Researcher: The target is a GntR family transcriptional regulator from Micromonospora, possibly just one domain of it, and the binder is an antibody Fv.

Target sequence: MPTAEAPYRRIANDIAAKIKSGELKPGDKLPSTRELAETYEVHMNTASRALSLLHDRDLITGQPGRGTYVADPTHPTP

Starting design: VH: EVQLVESGGGVVQPGGSLRLSCVASGFSISKYGMNWVRQAPGKGLEWVAFVRGDGGDKYYAESVRGRFTISRDDSKNTVFLQMDSLRPEDTAIYYCAKNLTRSGSPLKIRLLRHWGQGTLVTVSS VL: QSALTQPASVSGSPGQSITISCTGTSSDIGRYNSVSWYRQHPGEAPKAIIFDVFMRRSGISNRFSGSKFGNTASLTISGLQAEDEADYYCAAYTDSNTFLFGGGTKVTVL

The predicted pose of the binder on its target:
């Protein structure tokens, strides 16, 4: 049996799929880290880690707690 | 702890009316979409009505449109279903259910996360 | 047709895997990743088990997995156990004002 995928990776993959499908559009604001943690039923550090993974994949921009947005691939942020 | 408690069910003749209540605790209904879902005896689930949290927009299944009215009283943390012109096919257990995400969330997750235990409505002559 | 199509029943022996299909259209299951699954034991209210096609709720065993291909979503239960005997419903978002449930599938553990 493969090992269970880490919860933060499953959350990141769920959000990435919404971006790929266009359900989340460039410039859309994501819920706060606390609201994500509540939605996915995880601790805040797990939700924060999922956001960090999405940021590392250039799928979102901004900083947790100050606003997180779906990245625009035609206008990358610095 | 989130809890939803339905009440107001009973036996009524065709053409009659009932008003169901769903008292919520552990969260504010003002921020969440709330639903009624029914289940006729021995049958599957049927969504009935929805009221949006942040604007109060209301939506109905075609089978009940014009006969049922969903409403909310945020000060009492309570959702209502006014059922008029009842028919035998409206006989069912009526569940109150809370959406997972807040109204307006860009995630658009349409999960009925929390359910009450239901209240039985019997329409019989 | 406005309802999602599920088989009426599926059965399996303890330890086996079973799959429940849920077929909609390109306007619901085919368009959005918003499929959810609910389990209902006799005499109880339904409980949500999966959302967004594959995301398990907290406390739901990894024996439950969800997927979709085209207009068909699937719930797979591996390592079937007696407590998995229940009715299972899929649901899909069609727009901001409606839900569609499947007709339900009775799972029997032999």
């Amino acid at each position: 049996m493969p090992t269970a995928e880490a919860p933060y990776r499953r959350i990141a993959n769920d959000i990435a799929a919404k971006i790929k499908s266009g359900e989340l559009k460039p410039g859309d604001k994501l819920p706060s880290t606390r609201e994500l943690a509540e939605t996915y039923e995880v601790h805040m550090n797990t939700a924060s880690r999922a956001l960090s993974l999405l940021h590392d994949r250039d799928l979102i921009t901004g900083q947790p707690g100050r606003g997180t947005y779906v990245a625009d691939p035609t206008h990358p942020t610095p | 702890e989130v809890q939803l408690v339905e009440s107001g069910g009973g036996v009524v003749q065709p053409g009659g009316s009932l008003r169901l209540s769903c008292v919520a605790s552990g969260f504010s209904i003002s921020k969440y979409g709330m639903n009624w879902v029914r289940q006729a005896p021995g049958k599957g689930l049927e969504w009935v009505a929805f009221v949006r949290g942040d604007g109060g927009d209301k939506y109905y299944a075609e089978s009940v449109r014009g006969r049922f009215t969903i409403s909310r009283d945020d000060s009492k943390n309570t959702v209502f279903l006014q059922m008029d012109s009842l028919r035998p096919e409206d006989t069912a257990i009526y569940y109150c259910a809370k959406n997972l995400t807040r109204s307006g969330s860009p995630l658009k997750i349409r999960l009925l996360r929390h359910w009450g235990q239901g209240t039985l409505v019997t329409v019989s002559s | 047709q406005s309802a999602l199509t599920q088989p009426a029943s599926v059965s399996g022996s303890p330890g086996q895997s079973i799959t429940i299909s849920c077929t909609g259209t390109s306007s619901d299951i085919g368009r959005y990743n918003s499929v959810s699954w609910y389990r209902q034991h006799p005499g109880e209210a339904p409980k949500a088990i999966i959302f967004d096609v594959f995301m398990r709720r907290s406390g739901i065993s990894n024996r439950f997995s969800g997927s979709k291909f085209g207009n068909t979503a699937s719930l797979t239960i591996s390592g079937l156990q007696a407590e998995d005997e229940a009715d299972y419903y899929c649901a899909a978002y069609t727009d901001s004002n409606t839900f569609l449930f499947g007709g339900g599938t009775k799972v029997t553990v032999l």

Where is the site?

Modeller: It covers helical target residues from R10 to S21 and L36 to Y40, plus loop residues including E23, L30, P31 and E41. Numbering runs sequentially along each chain, without an antibody scheme. The structures and effects on binding are a prediction model's best guesses, not measurements.

Researcher: What do light-chain N33→Y and M55→R do together?

Modeller: Predicted affinity decreases sharply, and the complex can't be modelled reliably. In the parent, our best design so far, N33 makes a backbone hydrogen bond to target E23, while M55 nestles among target R10, I11, D14 and Y40. Arginine may suit that partly greasy spot poorly, though either swap could be responsible.

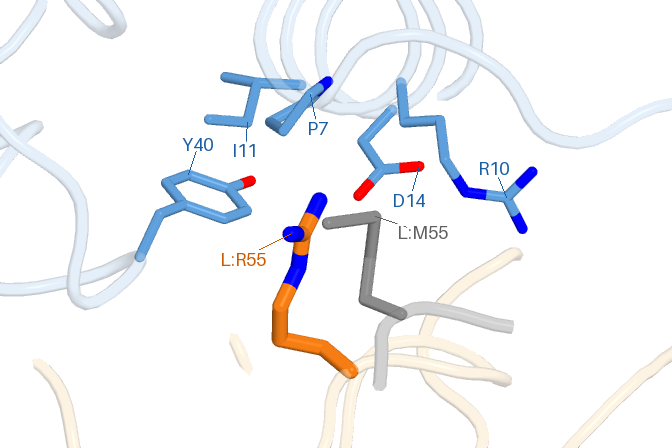
Light-chain M55→R near target R10, I11, D14 and Y40, with the old side chain gray, the new orange and target residues blue. Only one of the repeated predictions is pictured each time, with dashes for its possible hydrogen bonds; the text counts only contacts that most of the models share.

Researcher: And heavy-chain T101→V?

Modeller: Predicted affinity is essentially unchanged, so the parent stays. Both similarly sized side chains in this CDR-H3 position only graze target T39, suggesting the threonine hydroxyl contributes little.

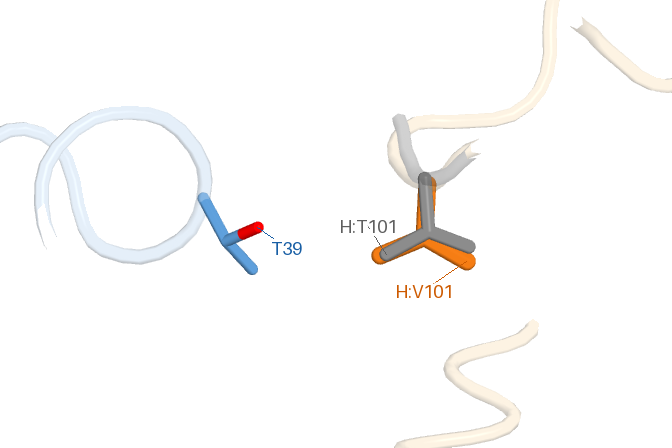
Heavy-chain T101→V beside target T39.

Researcher: What about heavy-chain I109→L with light-chain N33→P?

Modeller: That is expected to be a much weaker binder. Leucine rests against target K18, where isoleucine only brushes K18, T39 and Y40. Proline still meets target E23 but loses the hydrogen bond. Lacking a backbone NH, it may upset CDR-L1, though the trial doesn't separate the swaps.

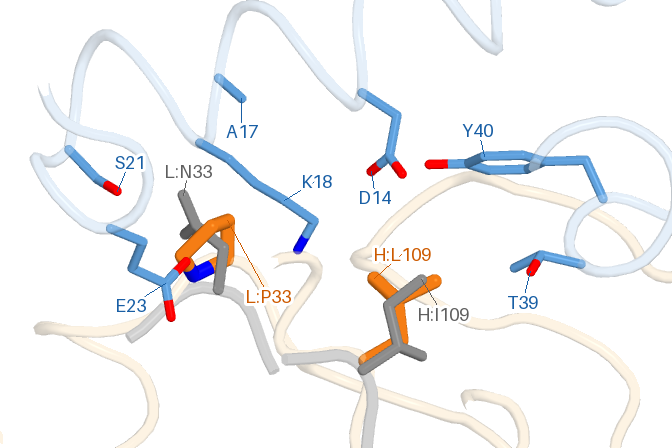
Light-chain N33→P and heavy-chain I109→L near target K18, E23, T39 and Y40.

Researcher: How do heavy-chain R102→P and light-chain F99→Y fare?

Modeller: They are predicted to boost binding, and both enter the parent. R102 only skims target E35, proline makes no lasting contact, and neither does either aromatic at light-chain 99. The contacts don't explain the gain. Proline might steady CDR-H3, but neither swap can claim the credit alone.

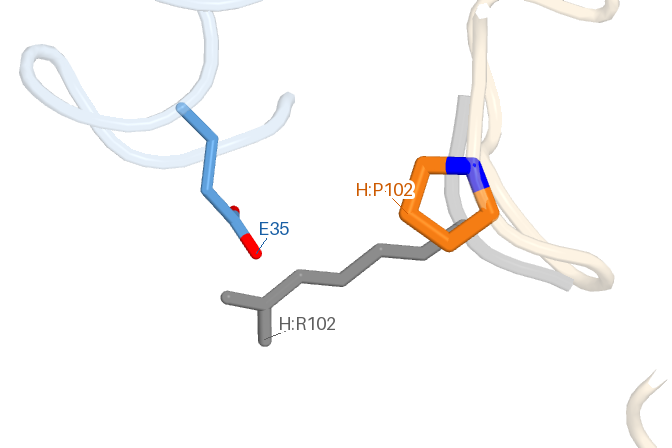
Heavy-chain R102→P near target E35.

Researcher: Take heavy-chain K108→Y with light-chain D52→G.

Modeller: The pair is predicted to destabilize the complex severely, leaving no trustworthy arrangement. K108 has just glancing contact with target K18 and E23. D52 forms a salt bridge with K18, despite lying against the like-charged target D14. Glycine gives up that bridge, a plausible but unisolated cause.

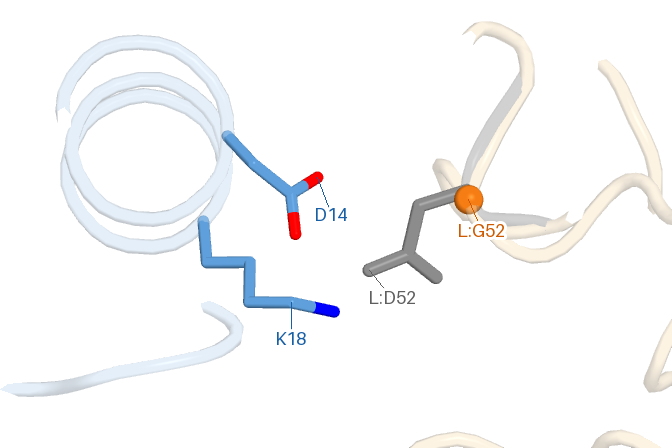
Light-chain D52→G near target D14 and K18, with the variant laid onto the earlier design's pose.

Researcher: What happens with light-chain Y32→P and R57→W?

Modeller: Predicted affinity decreases, so neither is kept. Y32 leans on target E23, whereas proline touches S21. Tryptophan replaces the salt bridge to target E41 with simple contact, and neighboring light-chain S58 loses its hold on E41, backbone hydrogen bond included. Either loop could account for the drop.

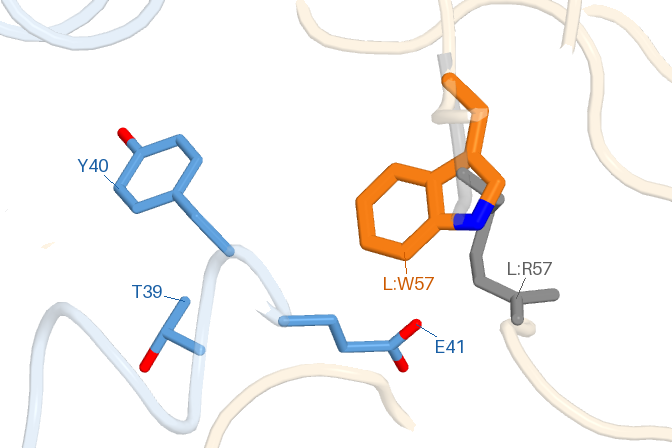
Light-chain R57→W near target T39, Y40 and E41.

Researcher: And light-chain R56→W with S58→Y?

Modeller: This is computed to be highly unfavorable. Tryptophan lies against target R10, removing a pairing of like charges, which sounds helpful. However, tyrosine touches target E41 without serine's backbone hydrogen bond, and light-chain R57 loses its salt bridge. The bulky rings may distort this stretch of CDR-L2.

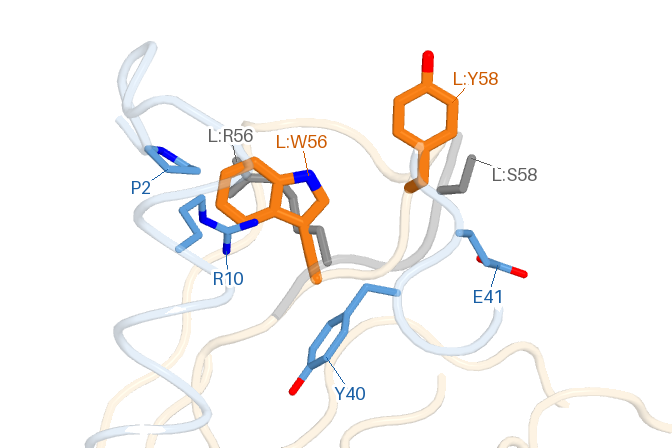
Light-chain R56→W and S58→Y near target R10, Y40 and E41.

Researcher: Suppose we add lysines, heavy-chain I109→K and light-chain S58→K?

Modeller: They are predicted to diminish binding greatly. K58 keeps serine's contacts with target E41. K109 reaches further than isoleucine, gaining a salt bridge to target D14 and a hydrogen bond to Y40, but sits near positive K18. Despite added contacts nearby, heavy-chain L107 loses its backbone bond to K18, heavy-chain P106 leaves target L30, and light-chain D52 draws back from D14. The new interactions seem to come at the expense of the existing fit.

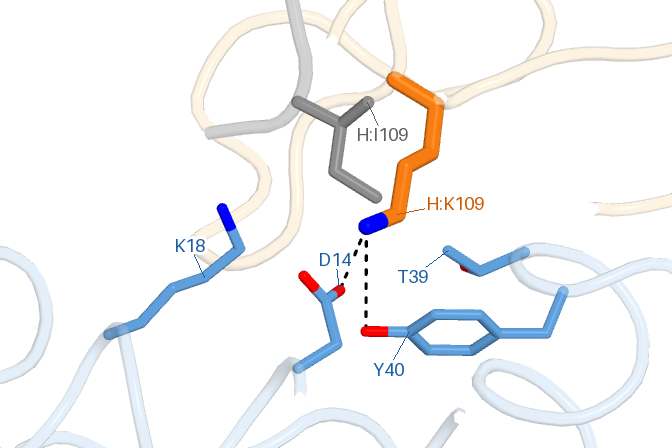
Heavy-chain I109→K among target D14, K18, T39 and Y40.

Researcher: How about light-chain F51→K and F54→D?

Modeller: The variant is expected to be a far weaker binder, with no dependable placement on the target. Framework F51 sits against target Y40, while F54 covers N13 and D14 and makes a backbone hydrogen bond to R10. Charges probably replace those flat surfaces badly, and aspartate could repel D14.

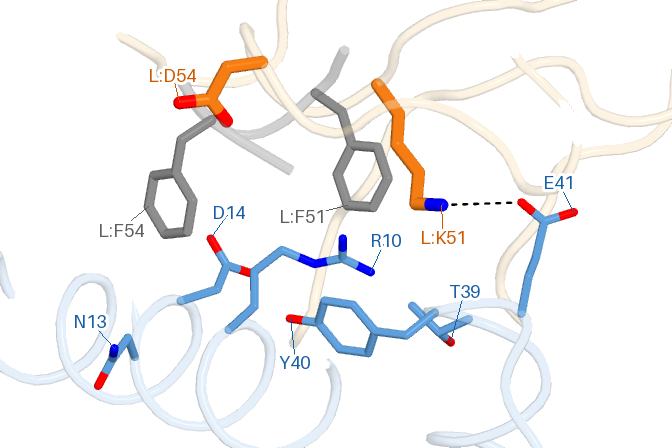
Light-chain F54→D and F51→K near target R10, N13, D14 and Y40.

Researcher: What does light-chain R57→A do alone?

Modeller: It is computed to be about neutral, and the parent stands. The salt bridge to target E41 disappears, along with light-chain S58's backbone bond to it. That bridge appears dispensable, perhaps because surface charges are already well solvated.

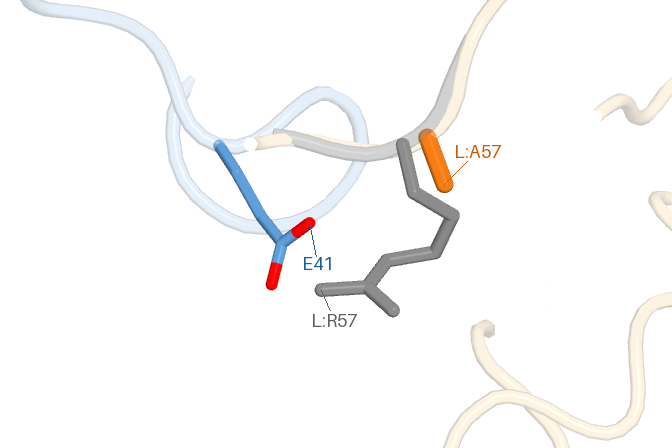
Light-chain R57→A near target E41.

Researcher: And light-chain R57→P?

Modeller: Predicted affinity increases, making this the new parent. Proline gives up the salt bridge and hardly meets target E41, but light-chain S58 keeps its backbone bond and gains another hydrogen bond to E41. Since alanine brings no gain, proline's rigid backbone probably helps by positioning the serine.

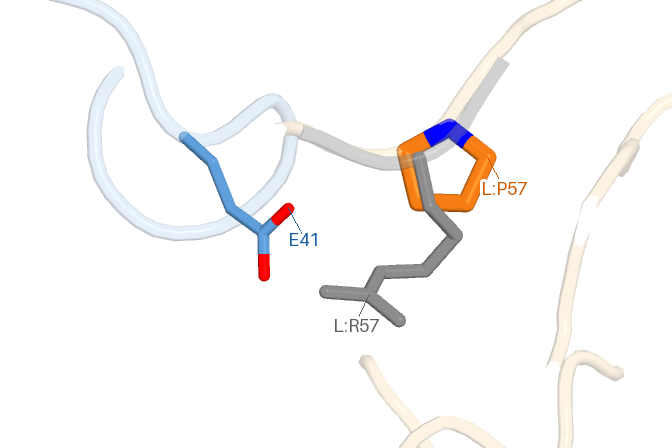
Light-chain R57→P near target E41.

Researcher: What comes of heavy-chain L100→K with light-chain M55→K?

Modeller: Predicted affinity decreases steeply, and the partners have no convincing modelled fit. L100 is only marginally in touch with target T39 and E41, whereas M55 fills the space beside I11 and Y40. As with arginine earlier, a positive charge there near target R10 is suspect, though both trials include another swap.

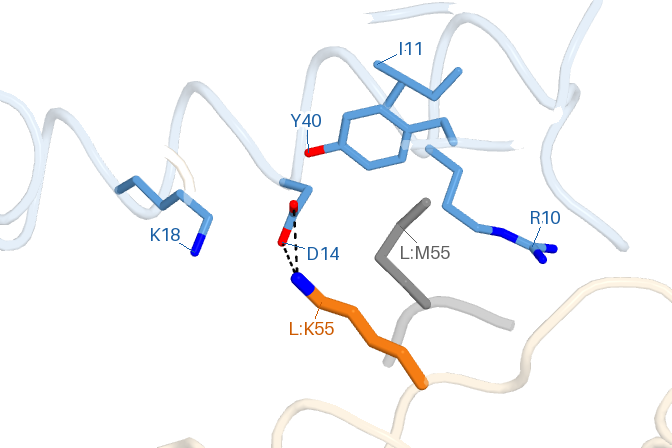
Light-chain M55→K among target R10, I11, D14, K18 and Y40.

Researcher: Consider heavy-chain P106→M and R113→Y.

Modeller: These are computed to be unfavorable. Proline fits against target L30 and P31, while methionine meets D28 instead. Tyrosine turns the salt bridge with target E41 into a hydrogen bond. Heavy-chain R110 gains a bridge to target E23, among other new contacts, but heavy-chain L107 leaves Y40 and light-chain S58 loses its added bond. CDR-H3 apparently settles less well.

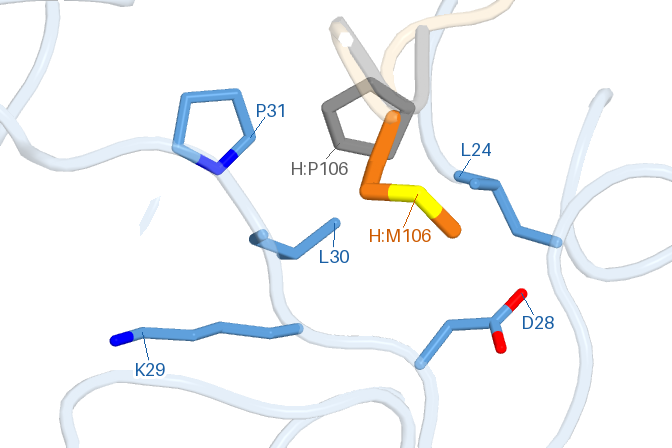
Heavy-chain P106→M near target D28, L30 and P31.

Researcher: What about heavy-chain I29→F with light-chain D95→S?

Modeller: Predicted binding holds about level, and neither swap is adopted. These CDR-H1 and CDR-L3 positions stay clear of the target before and after, which likely explains their small effect.

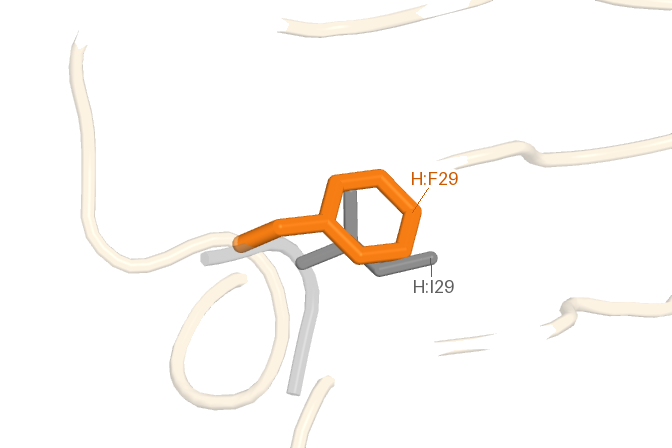
Heavy-chain I29→F, with no target residue close enough to draw.

Researcher: And heavy-chain P106→W with light-chain S34→K?

Modeller: They are predicted to destabilize the complex badly, and its geometry becomes uncertain. S34 lies at the fringe of target E23, while P106 sits against target L30 and P31. Tryptophan, like methionine, may lose proline's compact fit or loop shape, though lysine could also contribute.

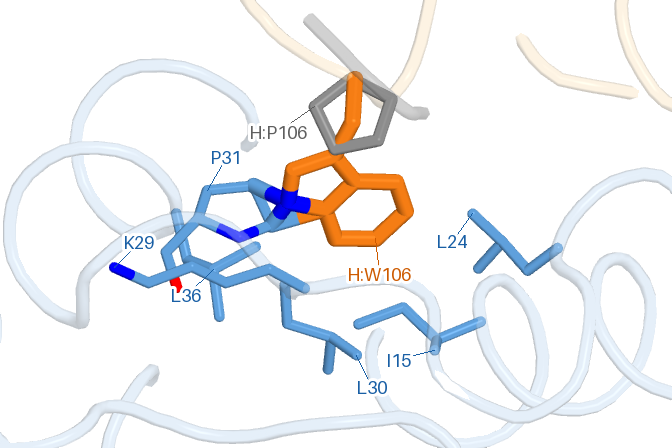
Heavy-chain P106→W near target L24, L30, P31 and L36.

Researcher: Which design comes out best overall?

Modeller: The one carrying heavy-chain R102→P with light-chain F99→Y and R57→P. It is expected to be a stronger binder than the start, and its interface is modelled with confidence.

Final design: VH: EVQLVESGGGVVQPGGSLRLSCVASGFSISKYGMNWVRQAPGKGLEWVAFVRGDGGDKYYAESVRGRFTISRDDSKNTVFLQMDSLRPEDTAIYYCAKNLTPSGSPLKIRLLRHWGQGTLVTVSS VL: QSALTQPASVSGSPGQSITISCTGTSSDIGRYNSVSWYRQHPGEAPKAIIFDVFMRPSGISNRFSGSKFGNTASLTISGLQAEDEADYYCAAYTDSNTYLFGGGTKVTVL

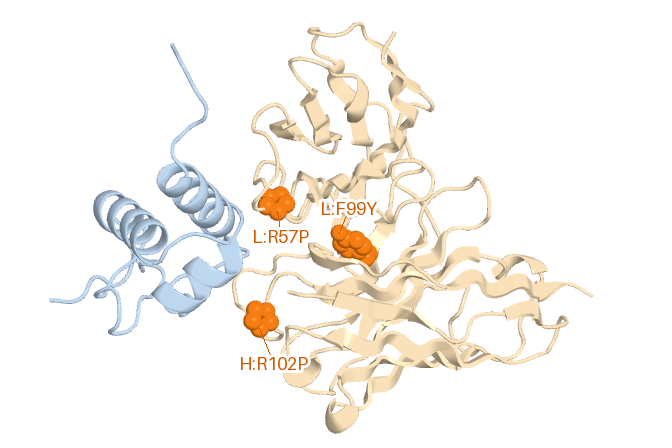
The final complex, with the target pale blue, the binder pale orange and side chains that differ from the start as orange spheres.

Researcher: So what does this target want from a binder?

Modeller: The predictions favor uncharged, hydrophobic side chains at light-chain F51, F54 and M55, covering target R10, I11, D14 and Y40. Heavy-chain P106 and L107 add nonpolar contact around target P31, with L107's backbone bonding to K18. Around these, they favor keeping light-chain D52 opposite target K18, light-chain Y32 and N33 at E23, and heavy-chain R113 and a small, hydrogen-bonding light-chain S58 at E41. Proline at light-chain 57 appears to support that serine better than arginine does.

They disfavor charges in the hydrophobic patch, bulky side chains at heavy-chain 106 or light-chain 58, and new salt bridges that disturb existing contacts. Those cautions come from paired swaps, so the blame on any single position remains an inference.